# Mutational analysis of an antibody Fv designed against NAD kinase

The target is NAD kinase (nadK) from Syntrophomonas wolfei subsp. wolfei: MKIILVNNRFKENTEKKAQEIAGQLSALNVEVIIDNGLDEPYAGTVDFIMVLGGDGTMLRAARRYGQRAIPVLGVNMGTVGFLSNIEINELAEYLPLILREEYSLEARMMLEVAVFQQQSLLTRVFCLNELLLRSNSPRMLSFALEISGQKLEPYRGDGLIVSTTTGSTAYSLSAGGPIADPQLDAFIVTPVASHIINKRPLVVSPEREISLHLLEEREAIIGIDGQIKMDFGAENRVLIKRAPHPLLMVNLKAKPFFTSIDRSLQRQ

The starting Fv, numbered sequentially along each chain, is: VH: EVQLVQSGAEVKKPGASVKVSCKASGYTFTDYAIHWVRQAPGQGLEWIGGISTYTGDTTYRRKFQGRVTMTADTSTSTVYMELSSLRSEDTAVYYCARDESYYDYLSGTFDYWGQGTLVTVSS VL: DVQVTQSPSSLSASVGDRVTITCRSSQSLVYSEGNTYLSWYLHKPGKAPQLLIYDVSNRFSGVPDRFSGSGSGTDFTLTISSLQPEDFATYYCLQATHFPLTFGQGTKVEIK

This is the structural model for those sequences.
Amino acid sequence: MKIILVNNRFKENTEKKAQEIAGQLSALNVEVIIDNGLDEPYAGTVDFIMVLGGDGTMLRAARRYGQRAIPVLGVNMGTVGFLSNIEINELAEYLPLILREEYSLEARMMLEVAVFQQQSLLTRVFCLNELLLRSNSPRMLSFALEISGQKLEPYRGDGLIVSTTTGSTAYSLSAGGPIADPQLDAFIVTPVASHIINKRPLVVSPEREISLHLLEEREAIIGIDGQIKMDFGAENRVLIKRAPHPLLMVNLKAKPFFTSIDRSLQRQ
Amino acid sequence: EVQLVQSGAEVKKPGASVKVSCKASGYTFTDYAIHWVRQAPGQGLEWIGGISTYTGDTTYRRKFQGRVTMTADTSTSTVYMELSSLRSEDTAVYYCARDESYYDYLSGTFDYWGQGTLVTVSS
Amino acid sequence: DVQVTQSPSSLSASVGDRVTITCRSSQSLVYSEGNTYLSWYLHKPGKAPQLLIYDVSNRFSGVPDRFSGSGSGTDFTLTISSLQPEDFATYYCLQATHFPLTFGQGTKVEIK
């Protein structure tokens, strides 16, 4: 059995804990790869992914490994979030179940994001929470949104968020979008500081294709999960689709989404 | 308009503590981490640590571990840095700075800064 | 800790001059998905630092076109194509790929 441990480069205690866990797993004849983000993603066959950290560490794991249909377990290291399933002090209790593959999986929709320069594909990335288009200057953007070839009236403002339902509690929420049940598949399209009064958030079928491009030359940024940034100009467009595979989140311990909403949004 | 407004200058004796505040406005407070950076007289900039305003999670430079505590109050959009067991070498201007990454993922892009708070430690 | 060394430590220049400041890291600053967390700041006495360049080469909002950043891996450069009176200041690079975050020692740009 081969496991990837994903940890956070800025937390010395997560690195130390990852080494301790790797030692425990090695004593059980489990091969362990540690991924702190400094090396390329492990390309070989892997049976399980364990994320040691909060939602941000899970986002990196999802982008690196989410299209590979590998079970991913979030292990909370003391930060409160939406994507962890067990606490670090419970790991020893649940480890036998992990090794016997006695757990359920919850599928979470991901975005496939393709950025073009004119007609050429520049890059393709995957995303668990959201794509953000935003201004990179004091000036607002003028941009076009197309949904499955249907061109909406132009947008003017600071930008736009295209979110999964998992991302509905992140940037999209701060920009005025709805909280969505993460078991639903949908796009949530949320304007950021729109100067057009009646541009409301949209909930869109996951079968649609969403396209964005600027209508004037402006300095803009595409942000992916709040962690990757790319320059975006008048020569670019982005195409957003549902990713071919969902993230497969491991469920060992019931974690009620709805009873935790107020607490997770106010203080964590 | 993004603003970070810090509390006023402090004079402290060795062994005391200081608590500096940084009040944020003009943006959604929980969307951005806050870091603290200091500059001692005649020296360069030194990173102290950062706090996620989303989760409350903190990361401190090793030399400050055990002496520094950072907290965030979302109801007032204010971050606090408390430095204890002050020494004369802690005399510096202390800045808060906003980082665009608010998950537990730091980008280290300090786009907006507070005006600075002079802390003087003398006997 | 990752060492970040700026060169020169100081320089004298006239308005209109082209100024080049280098920043060298003891380790590669490339992170996940090719991200390189190297930024440049301008700092004047009695003022807060100001962000100029992030992610090696991206100008921050409102920063004039005369400022540009370049480099890769361990070697990075800030260039001011035509120095202006407001550009006399101390410049810092910051690496944020590795824990802890570390600034260069600074480069003071003085009027000739």

All structures and binding effects here come from computation rather than measurement.

## Step 1. Heavy-chain L106F

Heavy-chain L106, in CDR-H3, rests against target F10 and makes a backbone hydrogen bond to target R9. With L106F introduced, predicted affinity rises sharply, and the variant becomes the incumbent. Phenylalanine keeps the same partners, while nearby heavy-chain Y102 gains contacts with target L59 and N129. The loop may settle differently, but the contacts do not explain so large a gain.

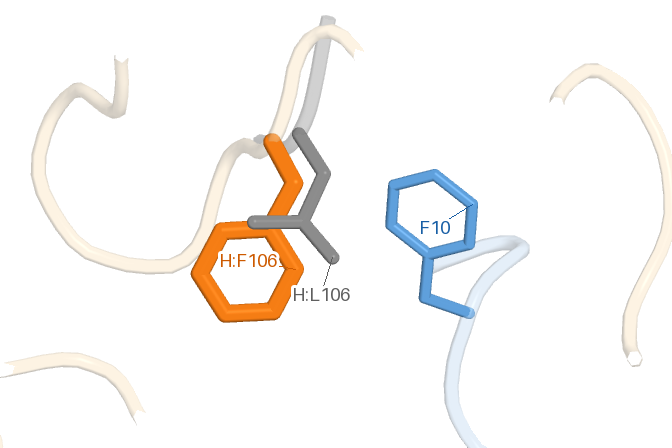
Heavy-chain L106F beside target F10, with the old side chain gray, the new one orange and the target blue. Dashes in these pictures mark polar contacts in a single prediction; a bond that most other predictions lack is treated as absent in the text.

## Step 2. Heavy-chain D31Y+Y54W, light-chain L101H

Heavy-chain D31 grazes target Y171, heavy-chain Y54 lies against target R267, and light-chain L101 meets target F10. Were the binder to take on these mutations, the predicted result would be a large loss of binding, so the incumbent stays. Both new heavy-chain rings reach target Y171, the histidine still meets F10, and the pose shifts. Added bulk or polarity beside F10 could be responsible.

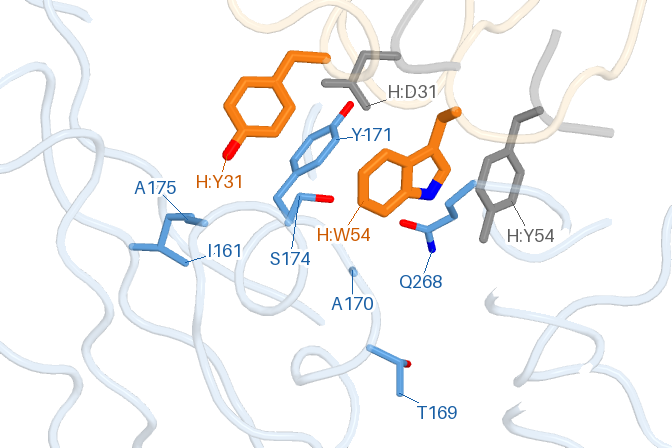
Heavy-chain D31Y+Y54W near target A170, Y171, S174 and Q268.

## Step 3. Heavy-chain S52N+F106L, light-chain N35D

Heavy-chain S52 has no stable partner, heavy-chain F106 contacts target R9 and F10, and light-chain N35 hydrogen-bonds to the target Q227 backbone. This variant yields approximate parity in predicted affinity and is not retained. Leucine preserves both contacts, whereas aspartate loses the Q227 bond. Either phenylalanine is dispensable here or the accompanying mutations offset its removal.

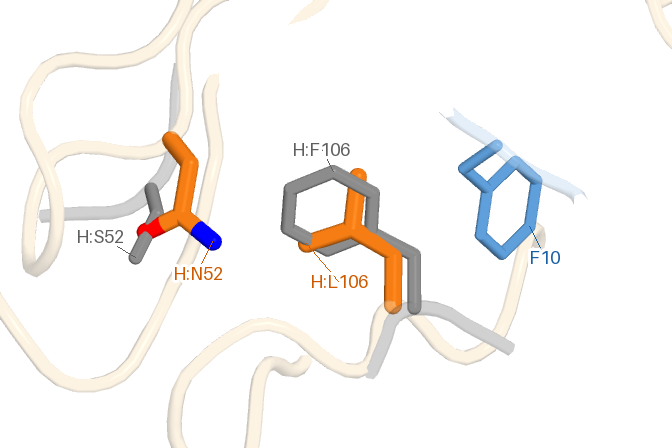
Heavy-chain S52N+F106L, shown with target F10.

## Step 4. Heavy-chain T30Y, light-chain N35T+Y54L+H98M

Heavy-chain T30 brushes target R267. Light-chain N35 bonds to target Q227, light-chain Y54 skims target N136 and I221, and light-chain H98 rests on target L38. Together the mutations make the binder bind worse in the model, and they are dropped. The new tyrosine reaches target Q268 and methionine adds target R9, but hydrogen bonds to target Q227 and R9 and a salt bridge to target E12 disappear. These polar losses may outweigh the added packing.

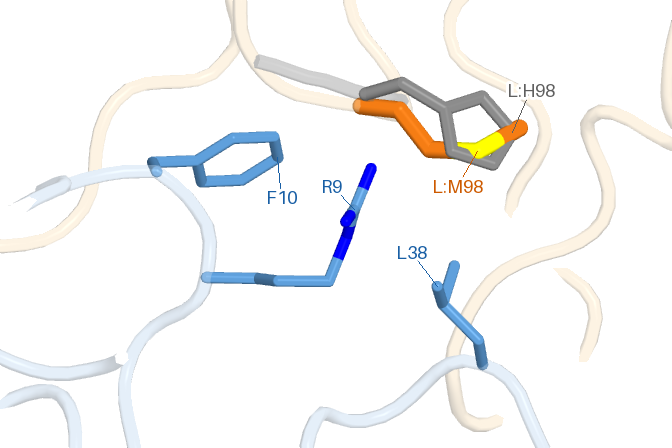
Light-chain H98M among target R9, F10 and L38.

## Step 5. Heavy-chain T30D+S52N+T59Y+F106L

Heavy-chain T30 and T59 only graze the target, the former at R267 and the latter at F10 and K11. Heavy-chain S52 lacks a partner, and heavy-chain F106 contacts target R9 and F10. When these mutations are applied, binding is expected to strengthen, giving a new incumbent.

The new tyrosine lies against target F10 and K11, and light-chain R59 gains a salt bridge to target E219. A ring suits the aromatic face of F10 and the aliphatic stem of K11, making T59Y a plausible contributor, though it is not tested alone.

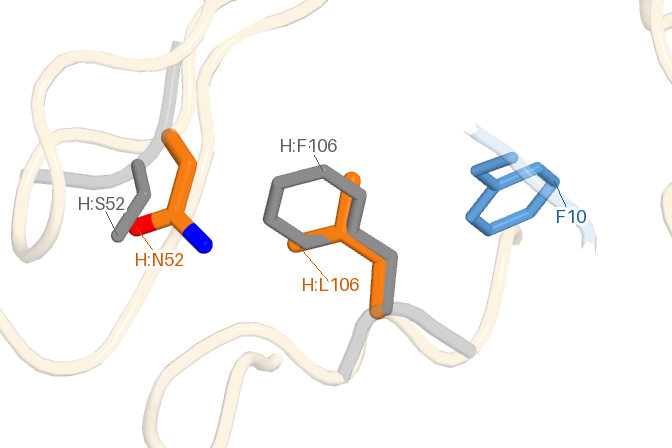
Heavy-chain S52N+F106L, with target F10 drawn.

## Step 6. Heavy-chain D104N, light-chain Y31W+S61Q+A96I

Heavy-chain D104 hydrogen-bonds to target N8, T57 and the backbone of G54, G56 and T57. Light-chain Y31 nestles among target R9, N36, G37, L38 and R60. Light-chain S61 skims target N136 to P138, and light-chain A96 makes a backbone bond to target R9. The mutations leave the predicted hold far looser than the incumbent's and are discarded.

No reliable pose emerges, so new contacts cannot be assigned. Asparagine removes a charge well suited to backbone amides, and tryptophan and isoleucine may crowd their sites, but these effects cannot be separated.

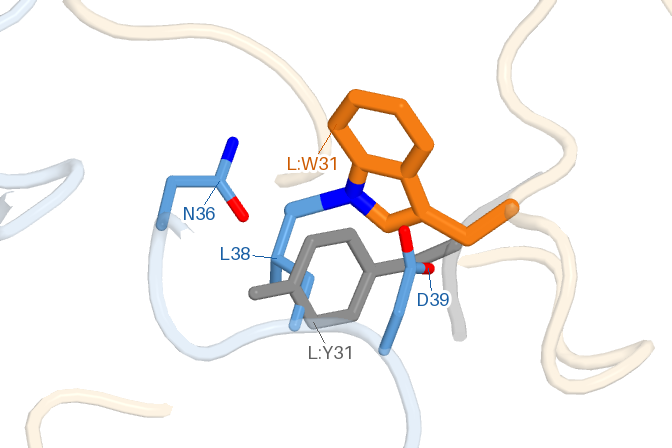
Light-chain Y31W near target N36, L38 and D39, with the incumbent superimposed on the variant's pose.

## Step 7. Heavy-chain D30T+D99G

Heavy-chain D30 lightly touches target R267, and heavy-chain D99 has no lasting target contact. With D30T+D99G introduced, predicted affinity holds about steady, and the incumbent remains. Threonine hydrogen-bonds to R267, but heavy-chain T55 loses its backbone bond to target T79, so gains and losses may cancel.

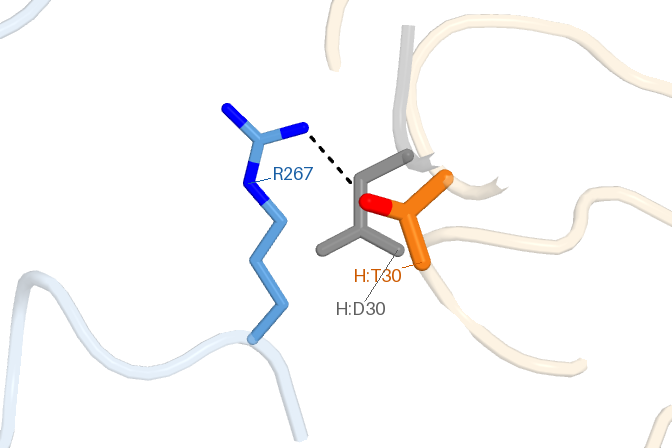
Heavy-chain D30T beside target R267.

## Step 8. Heavy-chain D30T, light-chain N35K

Heavy-chain D30 borders target R267, while light-chain N35 bonds to the target Q227 backbone. Were the binder to adopt this pair, modelled binding would hardly change, so it is not kept. Threonine only grazes R267 this time, and lysine brushes Q227 without bonding. That hydrogen bond appears dispensable.

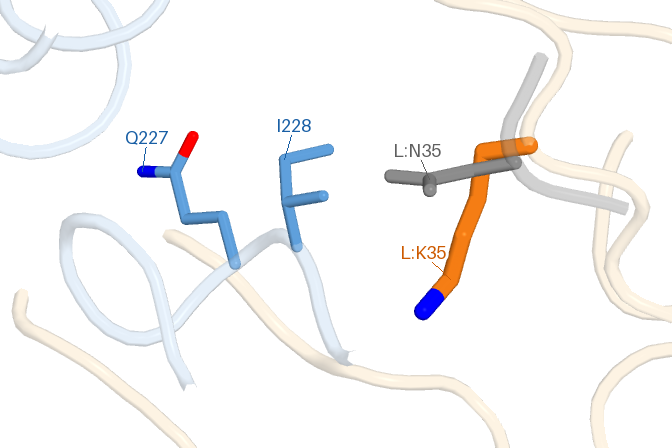
Light-chain N35K beside target Q227 and I228.

## Step 9. Heavy-chain D30T, light-chain N35H

The same residues, facing target R267 and Q227, are replaced. The variant gives a slight loss of predicted affinity and is set aside. Histidine skims target Q227, I228 and K229 without a hydrogen bond. Only light-chain position 35 differs from step 8, suggesting that the rigid ring fits a little less well than flexible lysine.

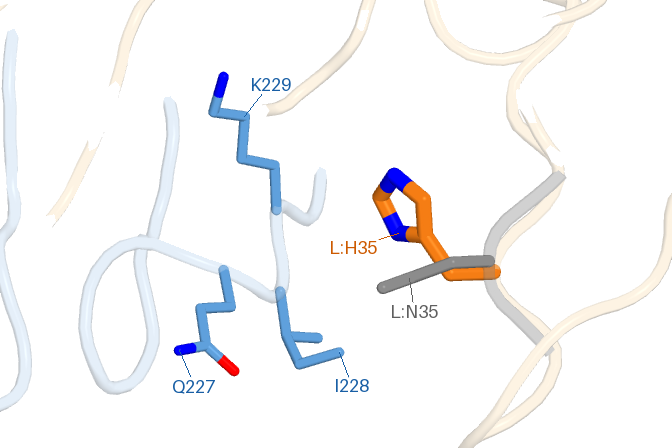
Light-chain N35H beside target Q227, I228 and K229.

## Step 10. Heavy-chain D30Y+Y103H, light-chain Y31S+R59T+A96F

Heavy-chain D30 borders target R267, and heavy-chain Y103 rests on target D55 and A170. Light-chain Y31 fills the site around target L38 and R60, light-chain R59 pairs with target E219, and light-chain A96 bonds to target R9. This set makes the binder bind far worse in the model, and the incumbent stands.

The Fv adopts a different pose, in which light-chain S31 and T59 lack stable contacts and heavy-chain H103 merely brushes target G226 and Q227. Removing several anchors at once probably undermines the original arrangement.

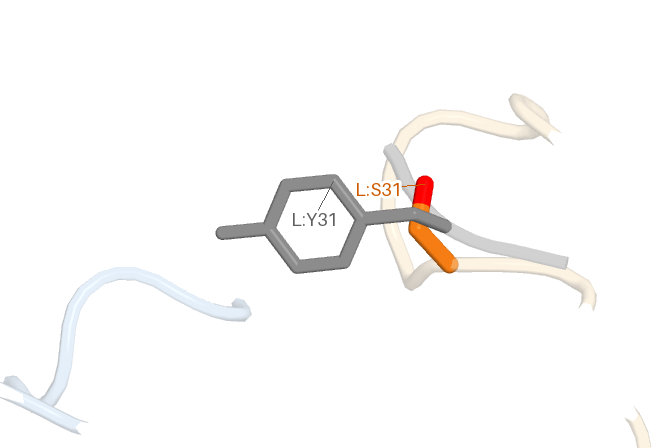
Light-chain Y31S, with the incumbent superimposed on the variant's pose.

## Step 11. Heavy-chain Y103F, light-chain N35S+S39N+N58R+F60L

Heavy-chain Y103 contacts target D55 and A170, light-chain N35 bonds to target Q227, and light-chain N58 just reaches target D231. Light-chain S39 and F60 have no stable partners. When these mutations are applied, predicted binding strengthens slightly, and the variant becomes the incumbent.

Phenylalanine preserves the tyrosine's packing, so the hydroxyl seems unnecessary. Arginine lies along target K229 and forms a salt bridge with D231, while heavy-chain E100 loses its bridge to K229. This exchange may explain why the gain is small.

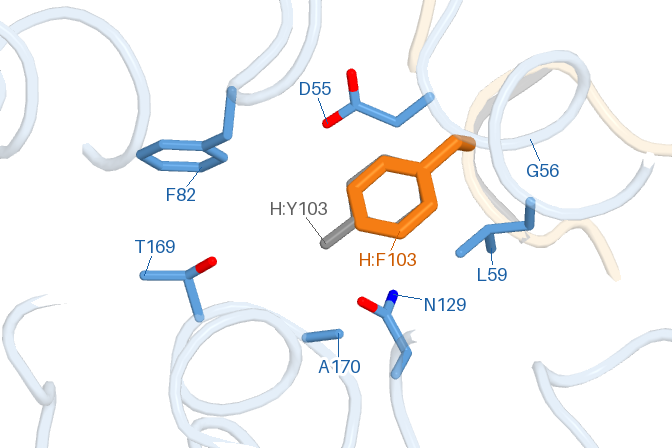
Heavy-chain Y103F among target D55, G56, L59, F82 and A170.

## Step 12. Light-chain N39S+D55L

Light-chain N39 makes no persistent target contact, and light-chain D55 grazes target K229. N39S+D55L leaves the computed hold about as it was, and the incumbent is unchanged. Leucine settles against K229 and the heavy-chain E100 salt bridge returns, but light-chain Y31 releases target N36, possibly offsetting both.

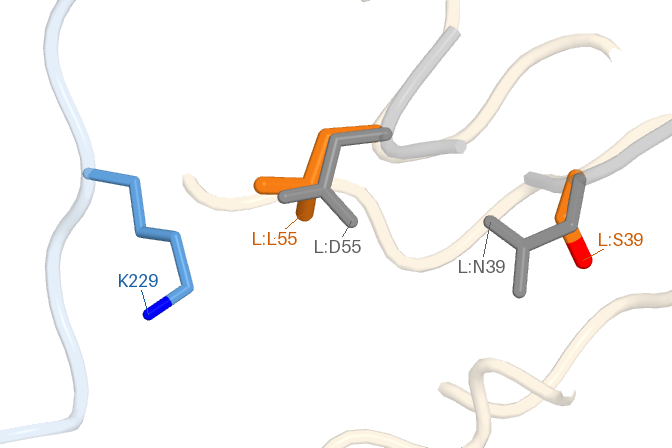
Light-chain N39S+D55L, shown with target K229.

## Step 13. Light-chain S35G+N39S

Light-chain S35 skims target Q227 and I228, while light-chain N39 lacks a partner. With S35G+N39S introduced, predicted affinity falls, and the pair is dropped. Neither new residue holds the target, and heavy-chain D57 and Y59 lose interactions with target K11. Glycine may loosen CDR-L1, but local contacts do not explain the loss, and N39S may share responsibility.

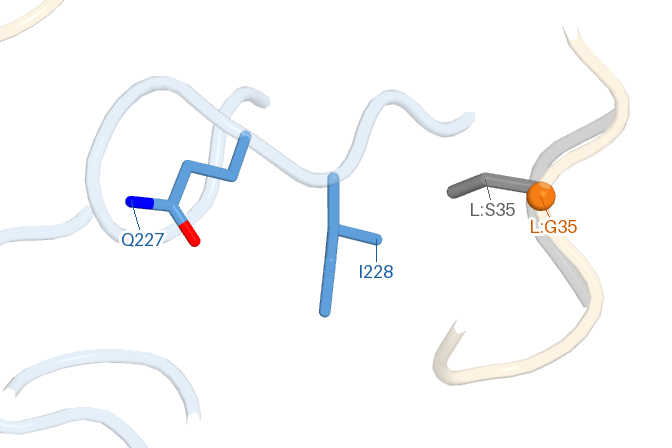
Light-chain S35G beside target Q227 and I228.

## Step 14. Heavy-chain Y102S+F103S, light-chain N39S

Heavy-chain Y102 sits among target L59, A170, Y171, D225 and G226 and hydrogen-bonds to target N129 and E130. Heavy-chain F103 covers target D55 and A170, and light-chain N39 has no partner. Were the binder to take on these mutations, the expected result would be weaker binding, so the incumbent stays.

The heavy-chain serines retain only a light touch on target G226, and neighboring heavy-chain D104 loses bonds to target N8 and G54. The rings probably both fill the pocket and position the aspartate.

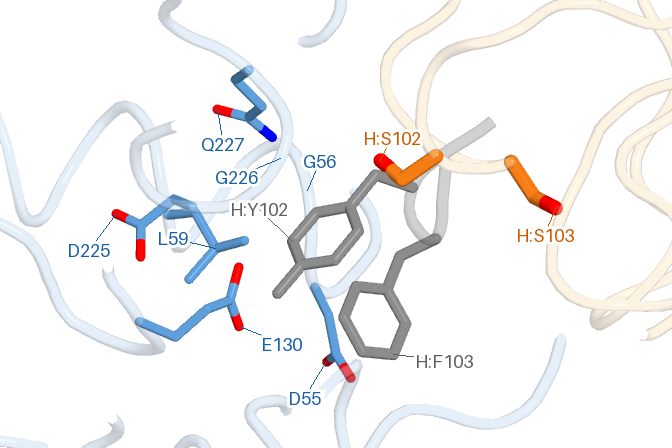
Heavy-chain Y102S+F103S near target D55, L59, E130, D225 and G226.

## Final design and interface requirements

The best design is the step 11 variant, predicted to bind far better than the starting Fv. It carries heavy-chain T30D+S52N+T59Y+Y103F and light-chain N35S+S39N+N58R+F60L.

Its sequence is: VH: EVQLVQSGAEVKKPGASVKVSCKASGYTFDDYAIHWVRQAPGQGLEWIGGINTYTGDTYYRRKFQGRVTMTADTSTSTVYMELSSLRSEDTAVYYCARDESYFDYLSGTFDYWGQGTLVTVSS VL: DVQVTQSPSSLSASVGDRVTITCRSSQSLVYSEGSTYLNWYLHKPGKAPQLLIYDVSRRLSGVPDRFSGSGSGTDFTLTISSLQPEDFATYYCLQATHFPLTFGQGTKVEIK

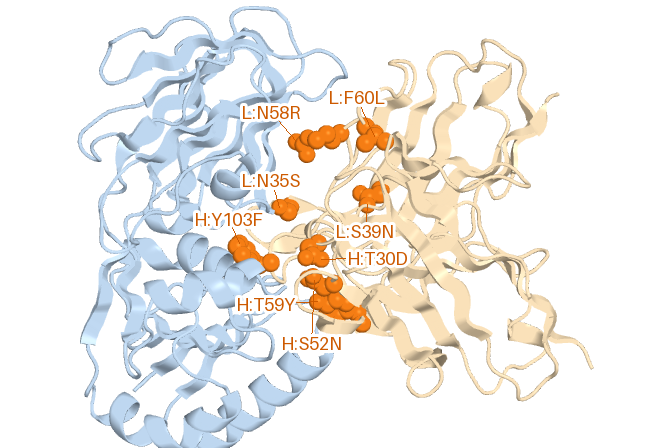
The final complex, with the target pale blue, the binder pale orange and side chains that differ from the start as orange spheres.

The predictions favor a heavy-chain CDR-H3 with aromatic rings at 102 and 103, aspartate at 104 facing the target backbone from G54 to T57, and leucine or phenylalanine at 106 against target F10. Around this core, they favor light-chain Y31 between target R9 and R60, heavy-chain Y59 over target F10 and K11 and, more tentatively, light-chain R58 opposite target D231. Heavy-chain position 30 appears to accept threonine or aspartate, and light-chain position 35 several polar side chains.

Because most mutations are tested in groups, these assignments remain inferences. The predictions disfavor combinations that shrink the central aromatics, neutralize heavy-chain D104, replace light-chain Y31 while enlarging light-chain A96, add bulky rings at heavy-chain 30, 31 or 54, or place glycine at light-chain 35.